# Interface edits in a nanobody directed at the KH-like domain of Der

Target, the KH-like domain of the GTPase Der from *Sulfurimonas denitrificans*: QHIKTSELNVVLEKALRRHQLPSMRGQIIRIYYATQYETRPPKIAIVMNKPRGLHFTYRRYLTNKLREAFSFSGTPVLFKAKKRG

Starting binder, a 121-residue nanobody (VHH): QWQLVESGGGLVQAGGSLRLSCTASGFTIRGLFVAWYRQTAGNEREWVAFIISKDNISYAKSVKGRFTISRDNAKNTVYLQMNSLKPEDTAVYYCATYGGKKRSINGRGYWGQGTPVTVSS

Here is the predicted structure of the unmutated complex.
């Protein structure tokens, strides 16, 4: 399944408003956008200021929110956290 | 009009090199997520590489070490330098972008026309 980038980012923004990423020792973690670049398995690039801030627990939360919004049938969703240039 | 145009494909012997270009018109490629894909007839497309910035690049395992993606903002162009080419690299190569306006490129959105690459033994 391919998720449109606009739809992905609407769901992502809602997820972030409900449970914000924790700060990393005085640094606010900002996610700029996400996009899906592969489908089997789904692979999503998340572009953010501090890629190390995308901890395992938050990846699991995002996976759950994506499964609620889109029909991912039980396969792992893989995230690549990347810094904005 | 937003447009991506691939070029630079052709016929090359195994072990050879080609440089593919993905030129944007109607928008600025600078700062955008740009990816290369390739596709053989009758098969699904395969992700090859993406670039966000010069320090934020990723490659598929099958091409890592042989292919290099780069961007020239002055020419509004993303390149794919393909070295040590193998017959299994034969495919039509496409570039795609995910950034900018409300355009979807989740595999079907905004693509160029493709540039064919044939690697002979």
């Amino acid at each position: 399944q391919h998720i449109k980038t606009s739809e992905l980012n609407v769901v992502l923004e809602k997820a972030l408003r409900r449970h914000q990423l924790p700060s990393m020792r005085g640094q606010i973690i900002r996610i700029y956008y996400a996009t899906q670049y592969e489908t089997r398995p789904p692979k999503i690039a998340i572009v953010m200021n501090k890629p190390r801030g995308l901890h395992f627990t938050y990846r699991r939360y995002l996976t759950n929110k994506l499964r609620e919004a889109f029909s991912f049938s039980g396969t792992p969703v893989l995230f690549k956290a990347k810094k904005r240039g | 009009q937003w447009q991506l145009v691939e070029s630079g494909g052709g016929l090359v012997q195994a072990g050879g090199s080609l440089r593919l270009s993905c030129t944007a018109s109607g928008f600025t490629i600078r700062g955008l997520f740009v990816a290369w894909y390739r596709q053989t007839a009758g098969n699904e497309r395969e992700w090859v590489a993406f670039i966000i910035s010069k320090d934020n690049i990723s490659y598929a395992k099958s091409v890592k070490g042989r292919f290099t993606i780069s961007r020239d903002n002055a020419k509004n162009t993303v390149y794919l330098q393909m070295n040590s080419l193998k017959p299994e690299d034969t495919a039509v190569y496409y570039c795609a972008t995910y950034g900018g306006k409300k355009r979807s490129i989740n595999g079907r959105g905004y693509w160029g026309q493709g540039t064919p690459v044939t690697v002979s033994s």

The site on the target comprised strand residues Tyr32, Tyr33, Thr35 to Glu38, Ala45, Val47, Lys80, Lys82 and Lys83, helical Thr5 and Ser6, and loop residues His2 to Lys4, Arg40, Arg84 and Gly85. The starting binder met it with Phe33 in CDR1, Phe50, Ile52, Ser53 and Asn56 in CDR2, Asn106 in CDR3, and its own framework residues Tyr37, Glu44 and Trp47. Residues were numbered sequentially along each chain, without an antibody scheme.

Every structure and binding outcome described here was computed rather than measured. Each step edited the running best and was compared with it.

## CDR2 and the target's strands

Step 1 made the edit I52Q, replacing an isoleucine that lay against target Lys82 and Arg84. Carrying I52Q, the binder formed a weaker predicted interaction than the starting design. No reliable pose emerged, but a polar amide was plausibly a poorer partner for the aliphatic stems of those side chains.

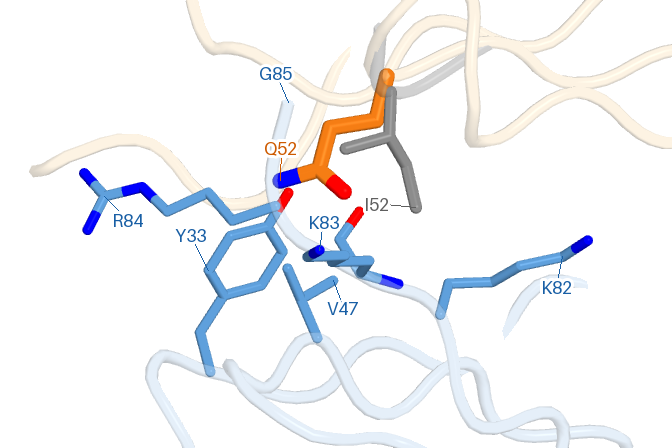
I52Q overlaid on the earlier pose near target Tyr33, Val47 and Lys82 to Gly85, with the old side chain gray, the new one orange and target residues blue. Only one of the repeated predictions is pictured each time, with dashes for its possible hydrogen bonds; the text counts only contacts that most of the models share.

Step 2 introduced F50L/N106S/G107S. Binder Phe50 had rested on target Tyr37, Ala45, Lys80 and Lys82, and Asn106 on target His2, while Gly107 had no stable contact. The main result was a greatly weakened predicted interaction. The variant could not be placed with confidence. Leucine may have covered too little of the surface beneath the aromatic ring, although the edits were not separated.

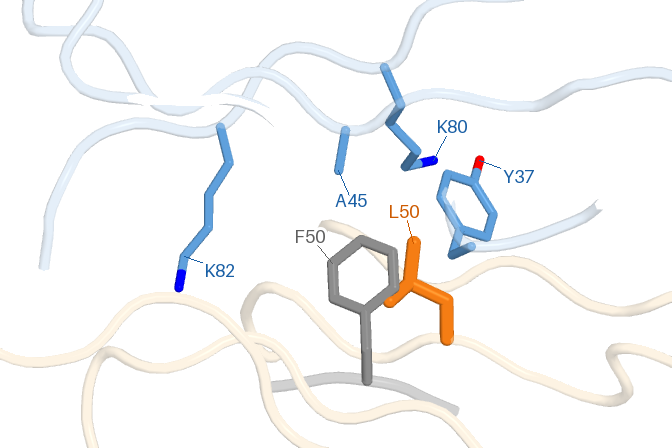
F50L with target Tyr37, Ala45, Lys80 and Lys82.

Step 3, F50D/S104K/R108Y, replaced the same phenylalanine together with binder Ser104, which grazed target Lys4 and Thr5, and Arg108, which had no consistent partner. So edited, the binder was expected to bind far less readily, and the starting design remained the running best. The pose was uncertain. Despite the nearby target lysines, aspartate probably could not repay the loss of packing and the cost of burying a charge, though the CDR3 edits may have contributed.

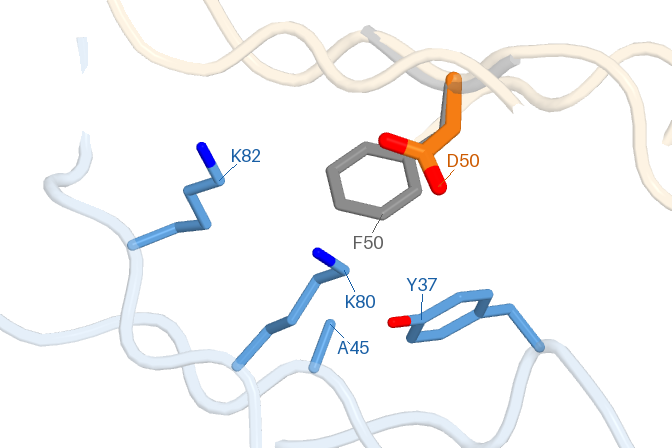
F50D overlaid on the earlier pose, with target Tyr37, Ala45, Lys80 and Lys82.

Step 4 applied I57K to an isoleucine in marginal contact with target Lys82. With I57K, the modelled interaction was far stronger, and this variant became the running best. The pose shifted: the backbone of Lys57 hydrogen-bonded to target Lys82, and binder Ser53 gained a hydrogen bond to the backbone of target Arg84. Because the new bonds involved the main chain, the benefit seemed to come from better seating of CDR2 rather than from pairing the added charge.

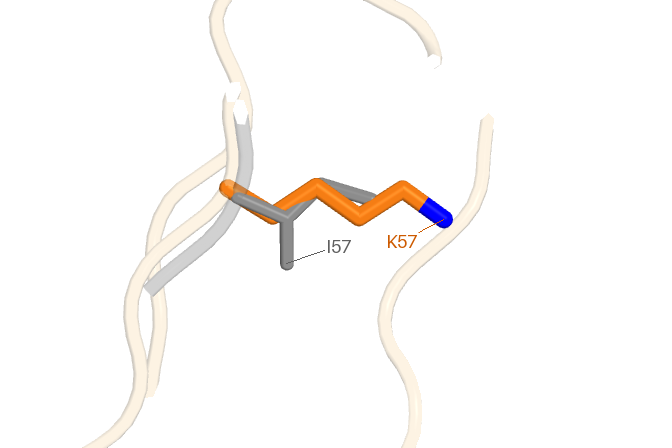
I57K, with no target residue close enough to be drawn.

## CDR3 and the target's termini

Step 5 combined K101P/N106G. Binder Lys101 had no persistent contact, and Asn106 now only brushed target Ser6. These edits left the predicted interaction about the same and were not retained. Neither new residue engaged the target, suggesting that the old side chains had contributed little.

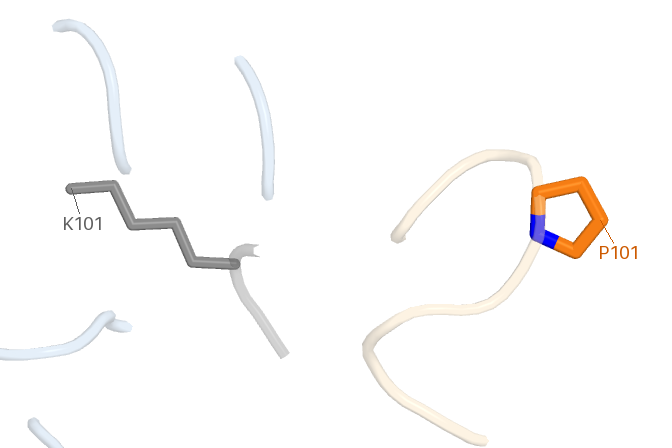
K101P, with the earlier binder overlaid on the new pose.

Step 6 introduced K101E/G109E at binder positions that both lacked a steady partner. The binder was now predicted to bind more readily, and both edits were carried forward. Glu101 packed against target Tyr33 and Arg84 and formed a salt bridge with the arginine. Glu109 lay against target His2 and hydrogen-bonded to it and to Thr5, including the threonine's backbone. The carboxylates appeared well matched to the positive charge and hydrogen-bond donors here, but their individual shares were unresolved.

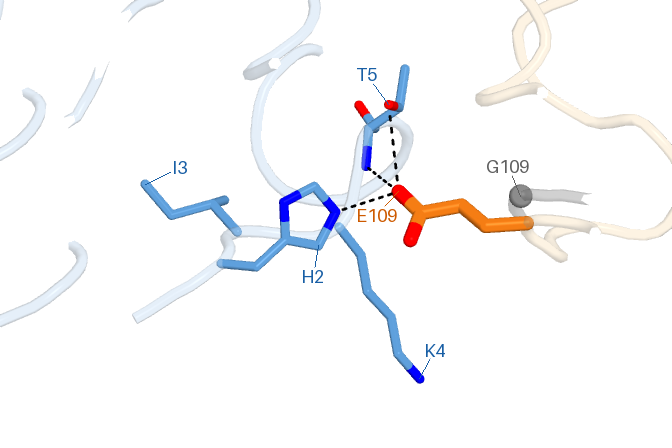
G109E with target His2, Ile3, Lys4 and Thr5.

## The patch around target Val47

Step 7 made the edits I52F/E109I. In the running best, Ile52 sat against target Val47, Lys82 and Arg84, and Glu109 bonded to target His2 and Thr5. Carrying this pair, the binder formed a far weaker predicted interaction, with no dependable pose. The ring may have crowded the patch, and isoleucine could not have reproduced the carboxylate's hydrogen bonds.

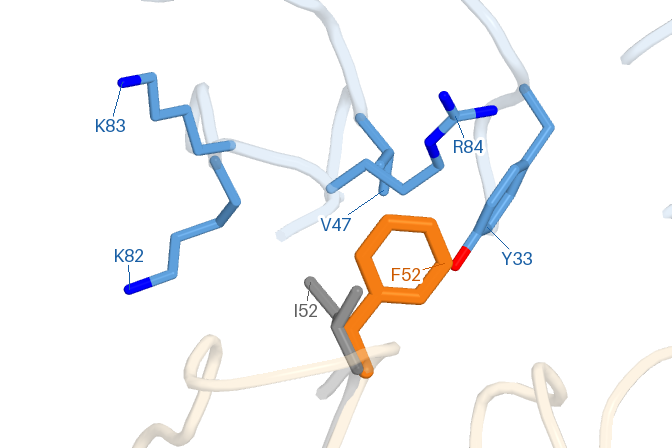
I52F overlaid on the earlier pose, with target Tyr33, Val47 and Lys82 to Arg84.

Step 8, I52F/R103S, replaced the same packed isoleucine along with binder Arg103, which had no regular contact. The central finding was again a much weaker predicted interaction, and the running best was unchanged. The binding geometry was unresolved. Since Glu109 was intact this time, a poor fit of phenylalanine at position 52 was the simplest explanation common to both steps.

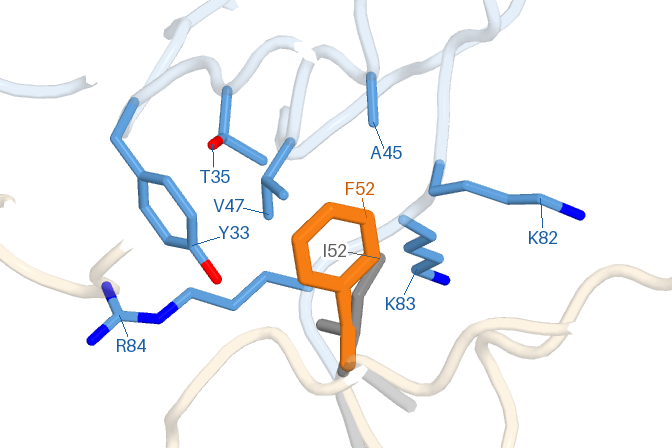
I52F with target Tyr33, Thr35, Ala45, Val47 and Lys82 to Arg84.

## Loop contacts near target Thr35 and Gly85

Step 9 introduced D55N/Y98H/R103H. Binder Asp55 had skimmed target Gly85, Tyr98 had packed against target His2, Thr5 and Thr35, and Arg103 had no stable partner. With these edits, the binder was expected to bind more readily and became the running best. His98 stayed against target Thr35, hydrogen-bonded through its own backbone to Thr5, and bonded to the backbone of Gln36. Binder Glu101 gained packing on target Tyr32, while Asn55 and His103 remained as peripheral as their predecessors. The added contacts or the altered charges could have helped, but no single edit could be credited.

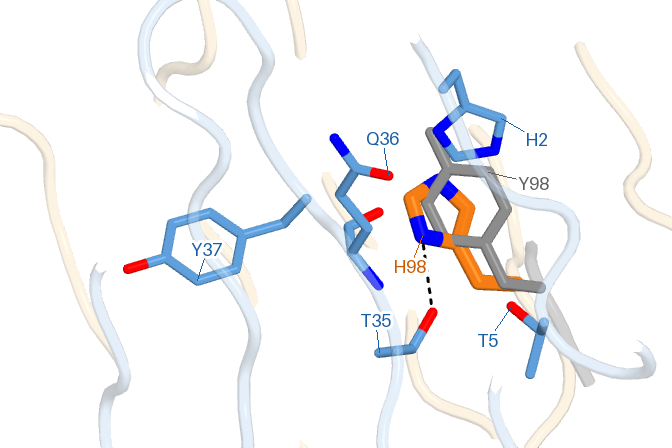
Y98H with target His2, Thr5, Thr35, Gln36 and Tyr37.

Step 10 combined N56G/G100F/E101L. Binder Asn56 had lain against target Lys83 and bonded to the backbones of Lys83 and Gly85. Gly100 had lightly touched target Tyr33, and Glu101 had engaged target Tyr32, Tyr33 and Arg84. The variant carrying these edits formed a weaker modelled interaction than the running best. Phe100 packed against target Asn9 and Tyr33, and binder Ser53 gained a bond to the target Lys83 backbone. However, Gly56 only grazed the target, Leu101 disengaged, and binder Phe33, Phe50 and Ile52 each lost some packing. The new contacts apparently did not offset these losses.

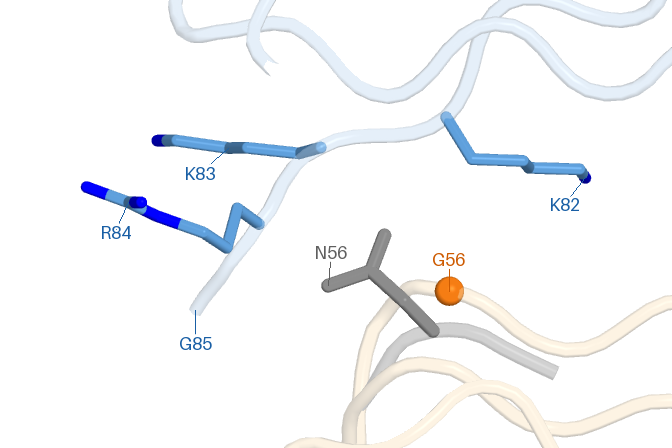
N56G with target Lys82, Lys83, Arg84 and Gly85.

Step 11 applied I52Y/S53P/G100Q. Binder Ile52 had contacted target Val47, Lys82 and Arg84, Ser53 had bonded to the target Arg84 backbone and rested on Gly85, and Gly100 had brushed target Tyr33. The net effect was a large weakening of the predicted interaction. No trustworthy pose was obtained. Tyrosine, like phenylalanine, may have been too bulky at position 52, while proline removed hydrogen-bond donors and may have distorted CDR2.

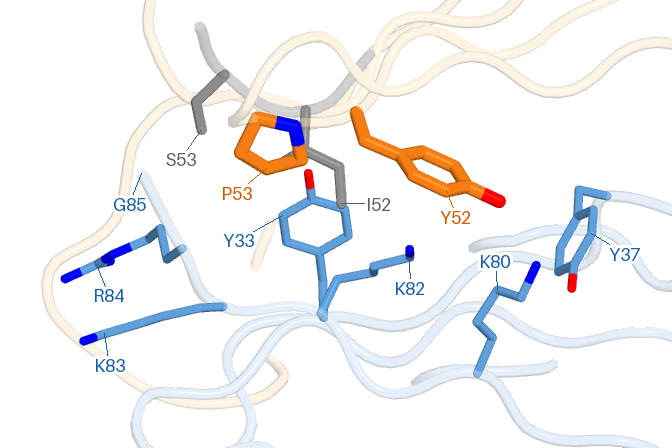
I52Y/S53P with target Tyr33, Tyr37, Lys80 and Lys82 to Gly85.

Step 12 introduced S53N/N55D/E109A. Binder Ser53 had contacted target Arg84 and Gly85, Asn55 had just reached that glycine, and Glu109 had bonded to target His2 and Thr5. The edited binder was predicted to bind far less readily. Asn53 kept the bond to target Arg84 but not the packing on Gly85, and neither Asp55 nor Ala109 held a contact. Binder Phe33 lost target Tyr33, and Ile52 lost target Val47 and Arg84, although the backbone of binder Trp47 gained a bond to target Glu38. Removal of the Glu109 hydrogen bonds was a likely contributor, alongside looser CDR2 packing.

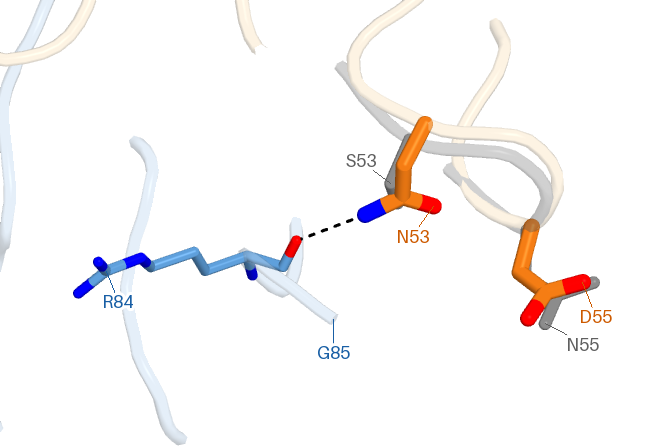
S53N/N55D with target Arg84 and Gly85.

## The target's tyrosine-rich face and its borders

Step 13, still built on the design from step 9, combined F33E/N56S/E101P. Binder Phe33 had covered target Tyr33, Thr35, Tyr37 and Ala45, Asn56 had bonded to the target's C-terminal backbone, and Glu101 had paired with target Arg84. Bearing these edits, the binder formed a far weaker computed interaction than the running best. Its placement was uncertain. A charge on a largely nonpolar surface was probably unfavorable, as was removal of the salt bridge.

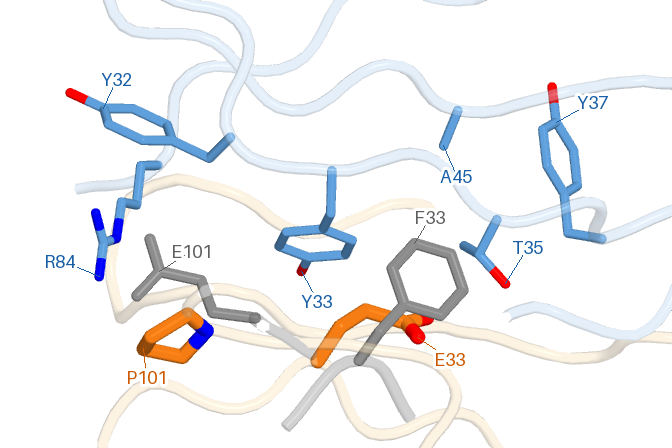
F33E/E101P with target Tyr32, Tyr33, Thr35, Tyr37, Ala45 and Arg84.

Step 14, F33N/S53W/H98Q, replaced the same ring along with binder Ser53, beside target Arg84 and Gly85, and His98, beside target Thr5, Thr35 and Gln36. The essential result was a sharply weakened predicted interaction. No pose could be assigned with confidence. Asparagine may have been too small and polar to replace Phe33, and tryptophan too large for position 53, but neither effect was isolated.

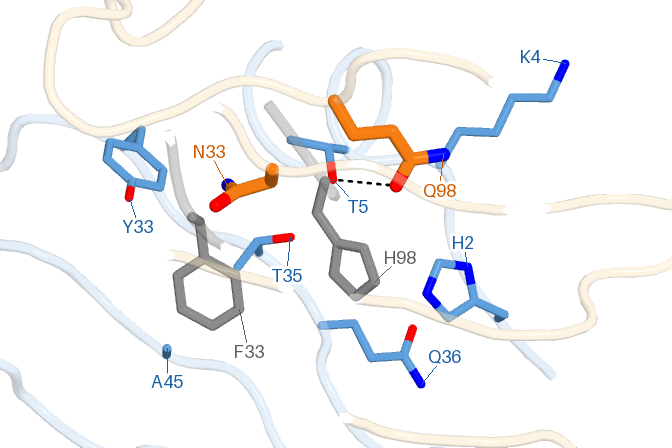
F33N/H98Q with target His2, Lys4, Thr5, Tyr33, Thr35, Gln36 and Ala45.

Step 15 made the single edit H98Y, removing a histidine that packed against target Thr35 and bonded to Thr5 and Gln36. With tyrosine restored, the binder was expected to bind about as before, and His98 was kept. Tyr98 lacked those contacts and instead rested on target His2. The two arrangements seemed interchangeable, which argued against Y98H alone explaining the gain in step 9.

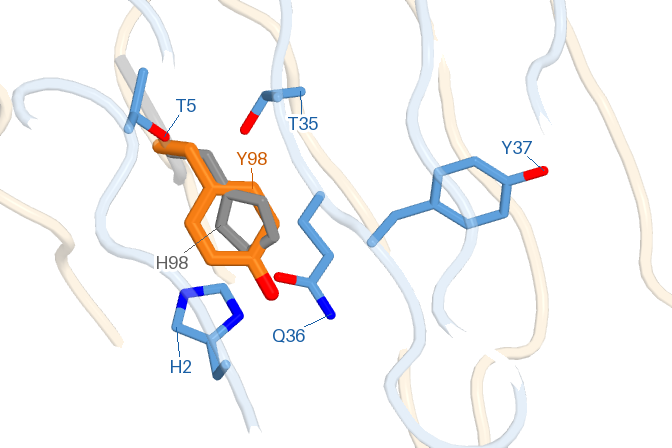
H98Y with target His2, Thr5, Thr35, Gln36 and Tyr37.

Step 16 introduced S53N/E101P. Binder Ser53 had contacted target Arg84 and Gly85, and Glu101 had packed against target Tyr32, Tyr33 and Arg84 while forming its salt bridge. Carrying both edits, the binder formed a far weaker predicted interaction than the running best. Asn53 again kept only the bond to the target Arg84 backbone, and Pro101 scarcely reached that arginine. Binder Asn56 lost its bond to target Gly85, and Glu109 its packing on target His2. Proline had been tolerated in place of lysine in step 5, so the missing glutamate was a likelier cause than proline itself, although S53N may have shared responsibility.

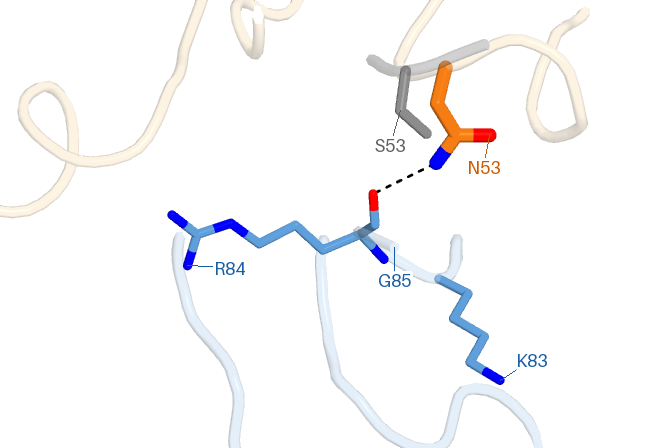
S53N with target Lys83, Arg84 and Gly85.

## The interface as a whole

The best design overall was that of step 9. It differed from the start by D55N/I57K/Y98H/K101E/R103H/G109E, ranked far above it in predicted binding, and had a confidently modelled interface.

Its sequence: QWQLVESGGGLVQAGGSLRLSCTASGFTIRGLFVAWYRQTAGNEREWVAFIISKNNKSYAKSVKGRFTISRDNAKNTVYLQMNSLKPEDTAVYYCATHGGEKHSINGREYWGQGTPVTVSS

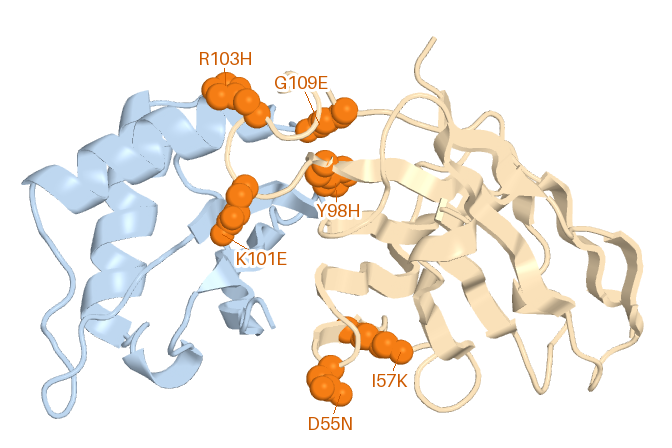
The whole final complex, with the target pale blue, the binder pale orange and side chains that differ from the start as orange spheres.

The predictions favored a nonpolar center on the binder: aromatic Phe33 and Phe50 over target Tyr37 and Ala45, and branched, aliphatic Ile52 against target Val47, Lys82 and Arg84. Beside it, binder Tyr37 and Trp47 met target Tyr37, and binder Glu44 paired with target Arg40, although these framework positions were never varied.

Around that center, the predictions favored polar contacts. In CDR2, Ser53 and Asn56 bonded to the target's C-terminal backbone and Ser58 to target Lys80, while lysine at position 57, whose backbone bonded to target Lys82, gave the only gain traced to a single edit. In CDR3, glutamates were preferred at position 101, facing target Arg84, and at 109, facing target His2 and Thr5. Position 98 accepted histidine or tyrosine.

The changes to avoid, inferred mostly from combined edits, were smaller or polar residues at binder positions 33 and 50, glutamine or an aromatic ring at 52, replacement of Ser53 or Asn56, and removal of either CDR3 glutamate.